Side-chain substitutions in a minibinder against TdiR

The target is the transcriptional regulatory protein TdiR from Hyphomicrobiales, possibly a single domain of it: MGDLRRTIAVVDDDASIRRSVGRLVNAYGFANIEYASAEAFLVRDPAVAIDCLVLDIDLGGISGIELQHRLKEAGVNLPVIFITALEDNRLRTEAEREGCIAYLRKPFAGSVLIAAIKKALGL

The starting design is a helical minibinder of 64 residues: SEEERREIRRKIADTIFYYLQQLYYALRNNPDIDEEEEERILEELEEDAEELFEELAAIAAEEE

Folding the sequences together gives this model.
Amino acid sequence: MGDLRRTIAVVDDDASIRRSVGRLVNAYGFANIEYASAEAFLVRDPAVAIDCLVLDIDLGGISGIELQHRLKEAGVNLPVIFITALEDNRLRTEAEREGCIAYLRKPFAGSVLIAAIKKALGL
Amino acid sequence: SEEERREIRRKIADTIFYYLQQLYYALRNNPDIDEEEEERILEELEEDAEELFEELAAIAAEEE
């Protein structure tokens, strides 16, 4: 069995939330890579394999929805789970139009995020 | 068993994850705390969360 751990990228400019999500997914047996901004994610080493993206919408620069749009235009088809503290049904509709596995409002239960990640990975 | 230890570790992570979110929001919405104090408290909370998670996970592992 040469099966490697799946890697979850976490993009959130809130260091506390980002660390917490990373710790959570690691406890469930996933590797994690943290990014503090959409810009940091865009300049990442493309050789690093990422299987799923947990993506905050309200980032300080490029929004999470805009990041997903750019990834799709670049041919990068990662499963995306949006997370957000924002309370706006238009954002939810826009996020779902861009395509996502799930859309979670902060605060959310860890089990809800893990279930979404498992869905994204076909587990 | 190994699976039981994994399940306990997951429950610990879920519980810590949930309550830290509540604490983060309560801290940010507190008008009596300035930005520098907020950052200091957040760092202390992260250190405490790491220690608590490690302690609880170690206790769960000892029960085999």

The site on TdiR comprises a helical stretch from S16 to Y28, the nearby loop residue D14, and a loop from K106 to A109 that leads into another helix at G110 and S111. The binder's first helix lays F17 across this surface, flanked by R10, D14, Q21, Y24 and R28. Its second helix offers E46 and E50 to target R23.

None of these binders has been made or assayed, so every structure and every effect on binding is a prediction. Substitutions are always in the binder, and each variant is compared with the parent, the best design up to that point.

We begin with L20→M, which is predicted to be tolerated. Leucine in this first-helix position only grazes target S20 and R23, and methionine similarly brushes S16 and S20. Nearby, binder Y24 trades its contacts with target S16, I17 and S20 for a hydrogen bond to target D14. With no net advantage, the parent stays.

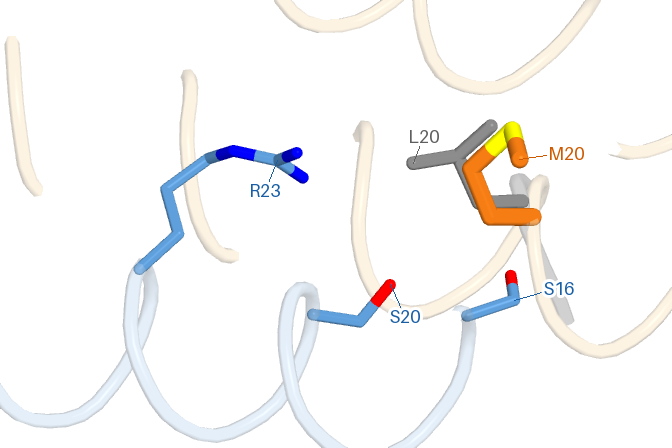
L20→M beside target S16, S20 and R23, with the old side chain gray, the new one orange and target residues blue. In every panel, a dashed line is a polar contact in that particular model; the description keeps to bonds found in a majority of the models.

The combination Q21→L, Y25→W and L42→Y is inferior by the score, and has no reliable docked position. In the parent, Q21 rests against target P107 and hydrogen-bonds to the backbone of F108, a bond that a leucine side chain cannot make. Y25 and L42 have little contact to lose, although their bulkier replacements could also be responsible.

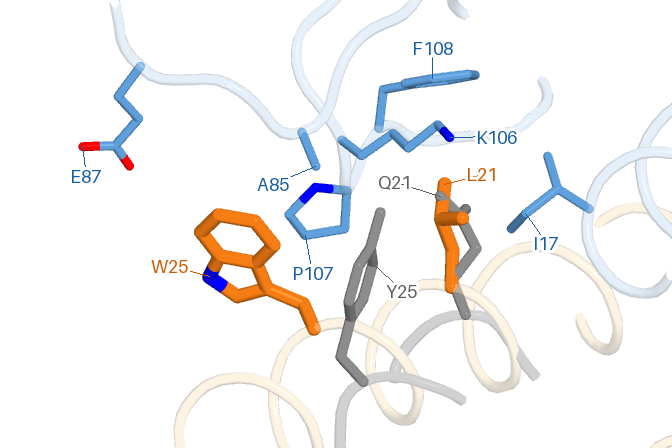
Q21→L and Y25→W near target I17, K106, P107 and F108.

With F17→N, Q21→E and Y25→F, predicted binding is greatly reduced, and the binder's placement becomes uncertain. F17 normally fills a largely nonpolar patch formed by target S20, V21, L24 and F108 through G110. Asparagine is small and polar for that job, and charged glutamate at 21 cannot donate a hydrogen bond as glutamine does. Either could contribute.

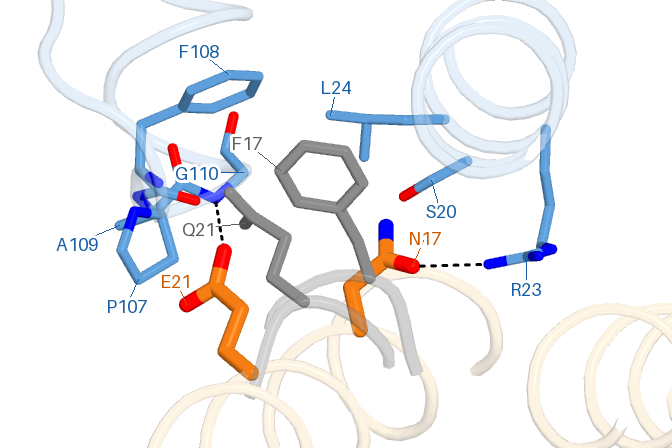
F17→N and Q21→E with target S20, L24 and P107 through G110.

Next, A13→E, F17→H and E46→S together are predicted to be severely damaging. No dependable complex emerges, so we reason from the parent. Histidine puts a more polar ring in the F17 patch, glutamate brings charge near target L24 and A27, and serine gives up the salt bridge to target R23. Their effects cannot be separated.

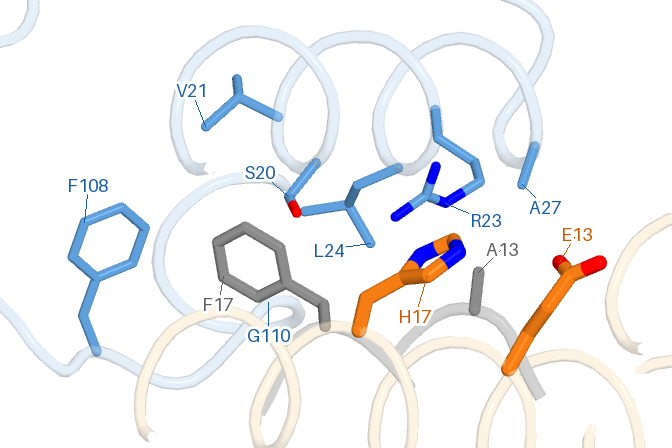
F17→H and A13→E, laid onto the parent's pose, near target V21, L24, A27 and F108.

R10→A leaves predicted binding essentially unchanged, and is not kept. Arginine lies against target Y28, and alanine still touches that residue, with a hydrogen bond from its backbone. Elsewhere, binder E46 gains a salt bridge to target R19, while binder Y24 leaves target I17. The positive charge at position 10 appears dispensable.

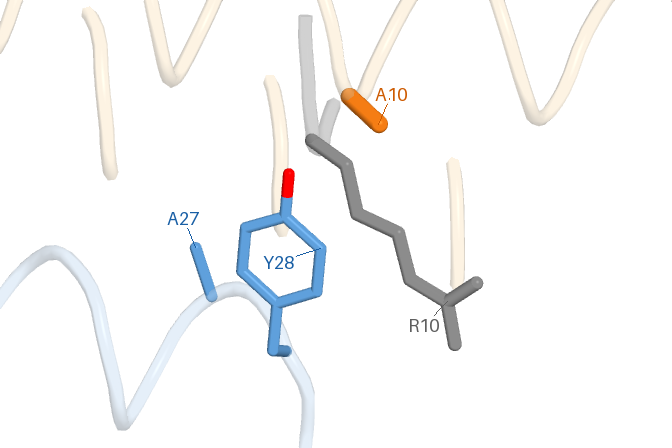
R10→A beside target A27 and Y28.

In the second helix, F53→I is inferior by the score. Phenylalanine makes only glancing contact with target A27, yet the isoleucine variant cannot be placed with confidence. So slight a contact hardly explains the result; perhaps the ring also supports the packing between the binder's helices.

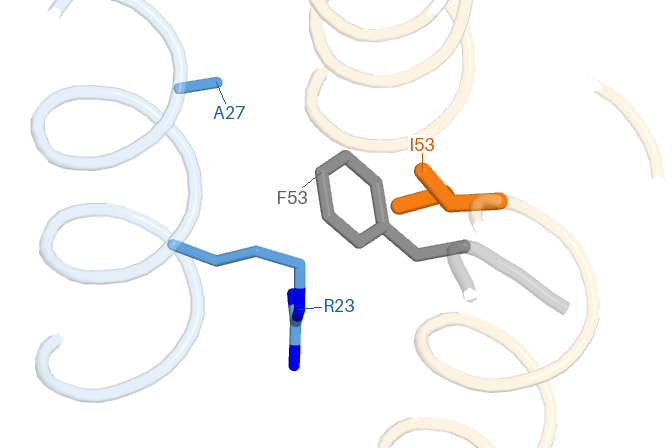
F53→I near target R23 and A27.

Back in the first helix, L20→R reduces predicted binding and leaves the docking uncertain. The parent's leucine sits at the edge of target S20 and R23. Since neutral methionine is accepted here, a plausible explanation is repulsion between the new arginine and target R23.

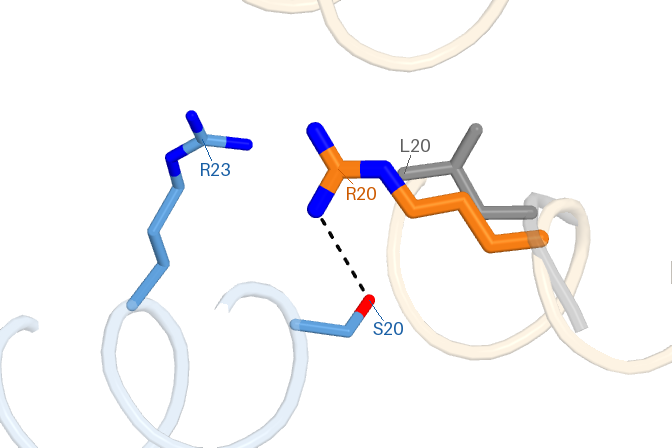
L20→R beside target S20 and R23.

D14→P is predicted to be damaging, with no well-defined complex. The binder's aspartate touches target Y28 and hydrogen-bonds to it. Proline removes that side-chain partner and also interrupts the backbone hydrogen bonding of the first helix, so the cost may lie in shape as much as in contact.

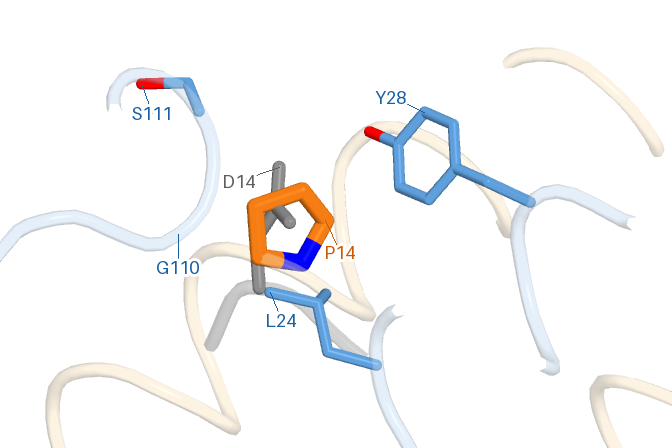
D14→P among target L24, Y28, G110 and S111.

The variant carrying Q22→Y, E46→K and A49→V is far inferior by the score, and its binding mode is unresolved. In the parent, Q22 and A49 merely skim target P107 and R23, respectively, whereas E46 forms a salt bridge with R23. Lysine would turn that attraction into repulsion, making it the likeliest culprit, though it is not tested alone.

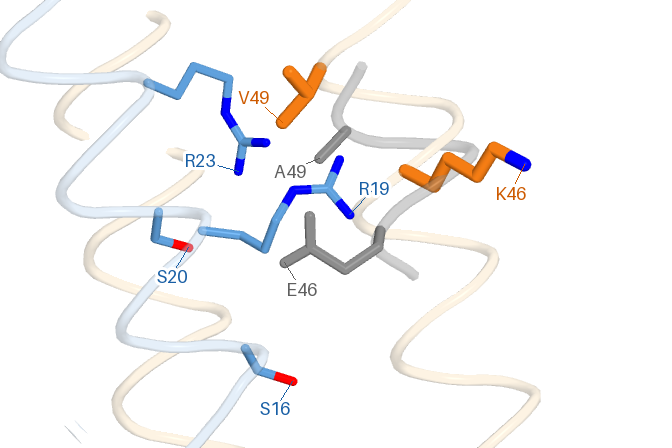
E46→K and A49→V, laid onto the parent's pose, with target S16, R19, S20 and R23.

For E50→P, predicted binding is reduced and no trustworthy pose remains. E50 is the binder's other salt-bridge partner for target R23. Proline both removes its charge and may distort the second helix.

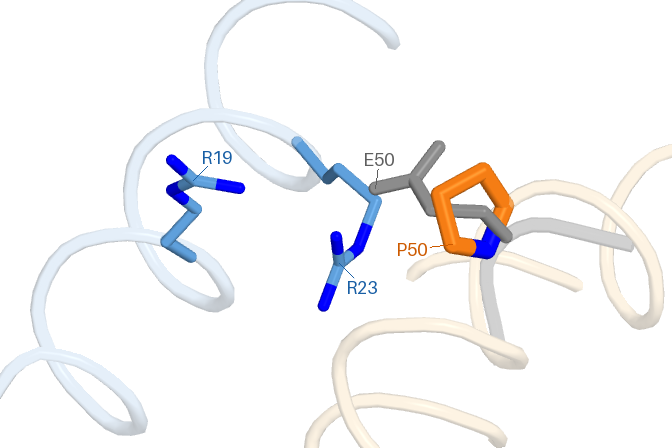
E50→P near target R19 and R23.

At the same position, E50→V is inferior by the score, again without a clear placement. Valine keeps the backbone amide hydrogen that proline lacks, but cannot pair with target R23. The two results suggest that the acid matters, with the caveat that valine is also a mediocre helix former.

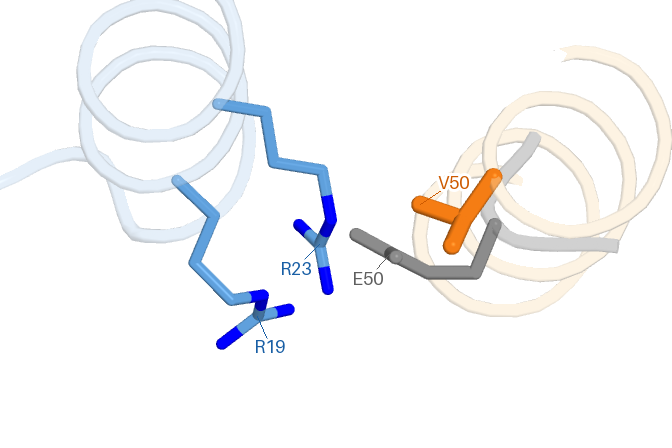
E50→V near target R19 and R23.

R10→L is predicted to be highly advantageous, and this variant becomes the parent. Like arginine, leucine lies against target Y28. Binder E46 gains a salt bridge to target R19 and binder Y24 loses target I17, but both shifts also occur with alanine, which brings no benefit. The likelier explanation is that leucine covers the tyrosine ring with a nonpolar surface that alanine is too small to supply.

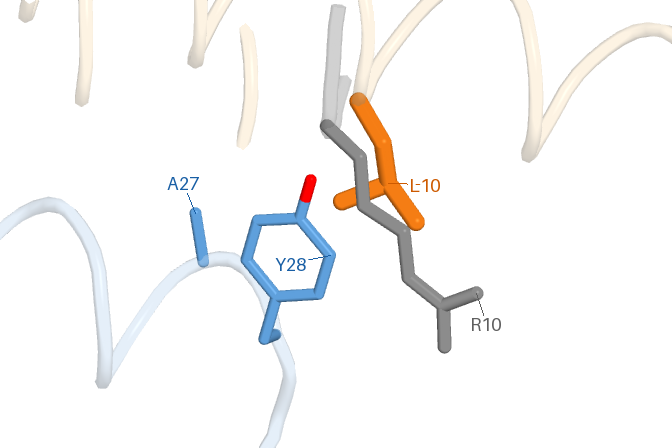
R10→L beside target A27 and Y28.

On this background, D14→Y, L20→Q and L42→Q sharply reduce predicted binding, and the complex is no longer confidently modelled. L20 and L42 only brush target S20 and S16, but making them polar could loosen the binder's own packing. Tyrosine at 14 replaces the small acid bonded to target Y28 with a large ring that may not fit.

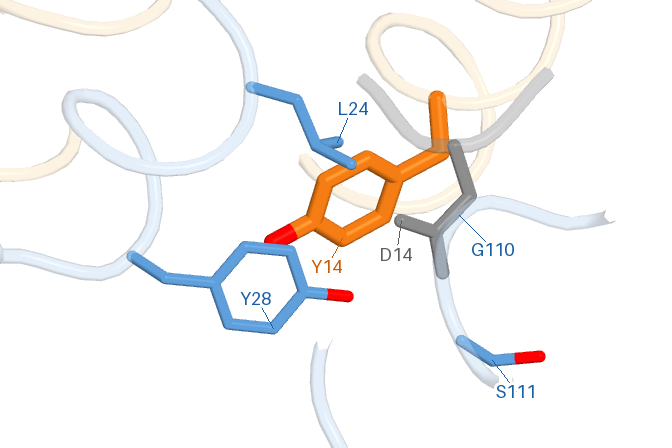
D14→Y, laid onto the parent's pose, among target L24, Y28, G110 and S111.

Y18→N is superior by the score and is carried forward. Tyrosine leans on target P107 and F108, whereas asparagine touches A109 and hydrogen-bonds to the backbone of G110. A short amide plausibly suits the exposed backbone at the start of this target helix. Its neighbors adjust: binder Q21 leaves the target loop to bond with S20, binder Y25 meets P107, and binder Y24 regains target I17.

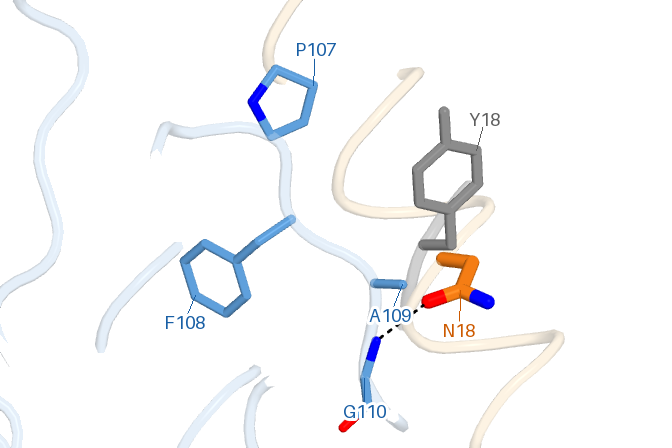
Y18→N alongside target P107, F108, A109 and G110.

The set D14→E, F17→Y and Y24→F is predicted to be very damaging, conservative as each substitution looks. The longer acid abandons target Y28 for G110 and S111, hydrogen-bonding to the S111 backbone. Tyrosine at 17 keeps target S20, V21, L24 and G110 but loses F108 and A109, perhaps because its hydroxyl fits poorly. Phenylalanine at 24 holds target S16 and lets go of I17. The loss cannot be assigned to any one of them.

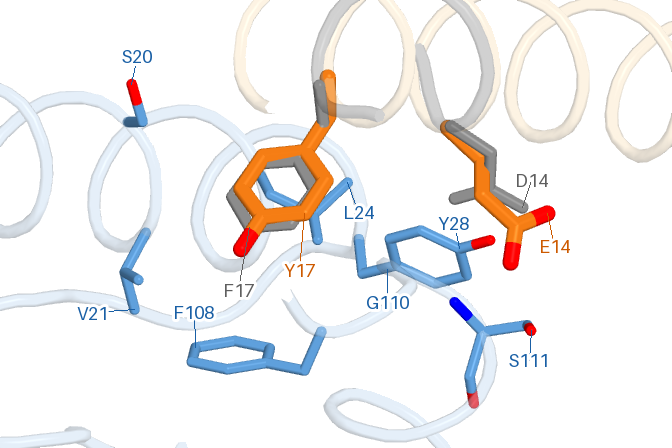
F17→Y and D14→E with target V21, L24, Y28, F108, G110 and S111.

With L20→F, Y25→F and E50→D, predicted binding is improved, and all three enter the parent. Position 20 has no persistent target contact before or after. Y25 touches target P107, while F25 extends to I17 and K106 as well, a surface that may suit a wholly nonpolar ring. E50 has drifted to marginal contact with target R23, and D50 restores the salt bridge. Binder Q21 also returns to P107 and the F108 backbone, although binder F17 and N18 lose A109. The credit belongs to the combination.

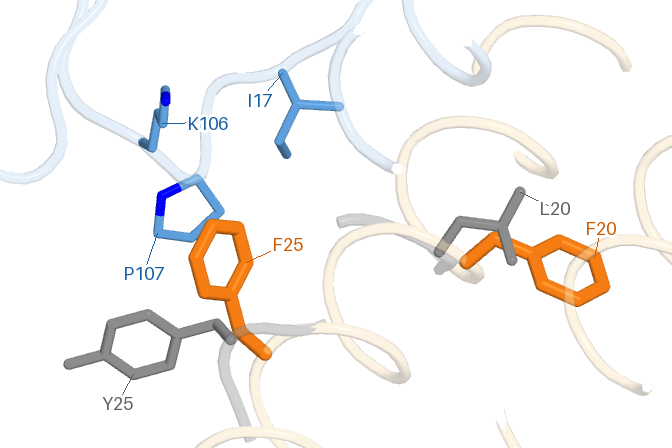
Y25→F and L20→F, shown with target I17, K106 and P107.

The substitutions R6→Y, I8→R and A13→I give a variant that is inferior by the score. Position 6 loses a faint contact with target Y28, and position 8 stays off the interface. Isoleucine at 13 presses against target A27 and Y28, where alanine only skims L24 and A27. Farther along, binder Y24 loses target D14 and I17. The added bulk may shift the helix, though the other two substitutions could also matter.

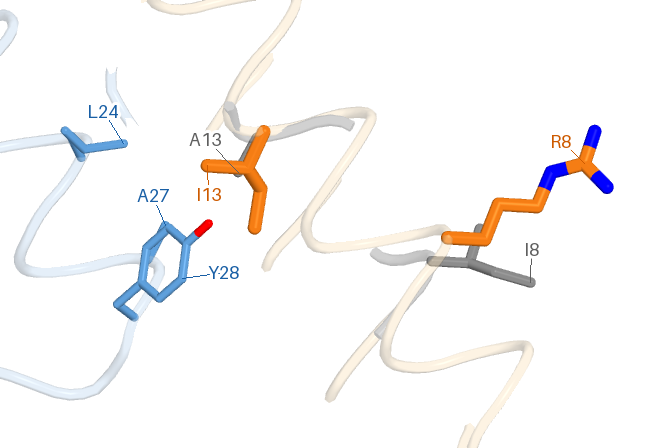
A13→I and I8→R, shown with target L24, A27 and Y28.

The best design therefore carries R10→L, Y18→N, L20→F, Y25→F and E50→D. It is far superior to the start by the score, and its interface is modelled with confidence: SEEERREIRLKIADTIFNYFQQLYFALRNNPDIDEEEEERILEELEEDADELFEELAAIAAEEE

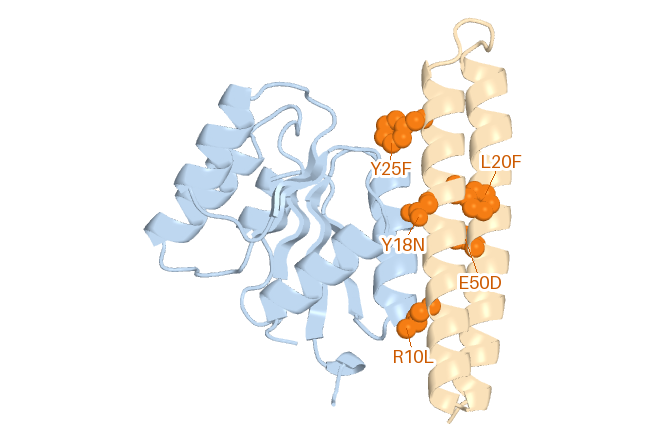
The final complex, with the target pale blue, the binder pale orange and the side chains that differ from the start as orange spheres.

So what does TdiR want from a binder? The predictions favor a first helix with nonpolar side chains at three places: leucine at 10 against target Y28, phenylalanine at 17 over target V21, L24 and F108, and phenylalanine at 25 against target I17, K106 and P107. Between them they favor hydrogen-bonding side chains, with aspartate at 14 for target Y28, asparagine at 18 for the G110 backbone and glutamine at 21 for the F108 backbone. Binder Y24 and R28 pair with target D14. On the second helix, they favor acids at 46 and 50 facing the target's R19 and R23, with F53 resting against R23 and A27.

The clearest gains, each from a single substitution, are leucine at 10 and asparagine at 18. The predictions argue against positive charge near target R23, proline in either helix, loss of the acid at 50 and isoleucine at 53. More tentatively, since the evidence comes from combined substitutions, they disfavor polar groups at 17 and larger side chains at 13 and 14.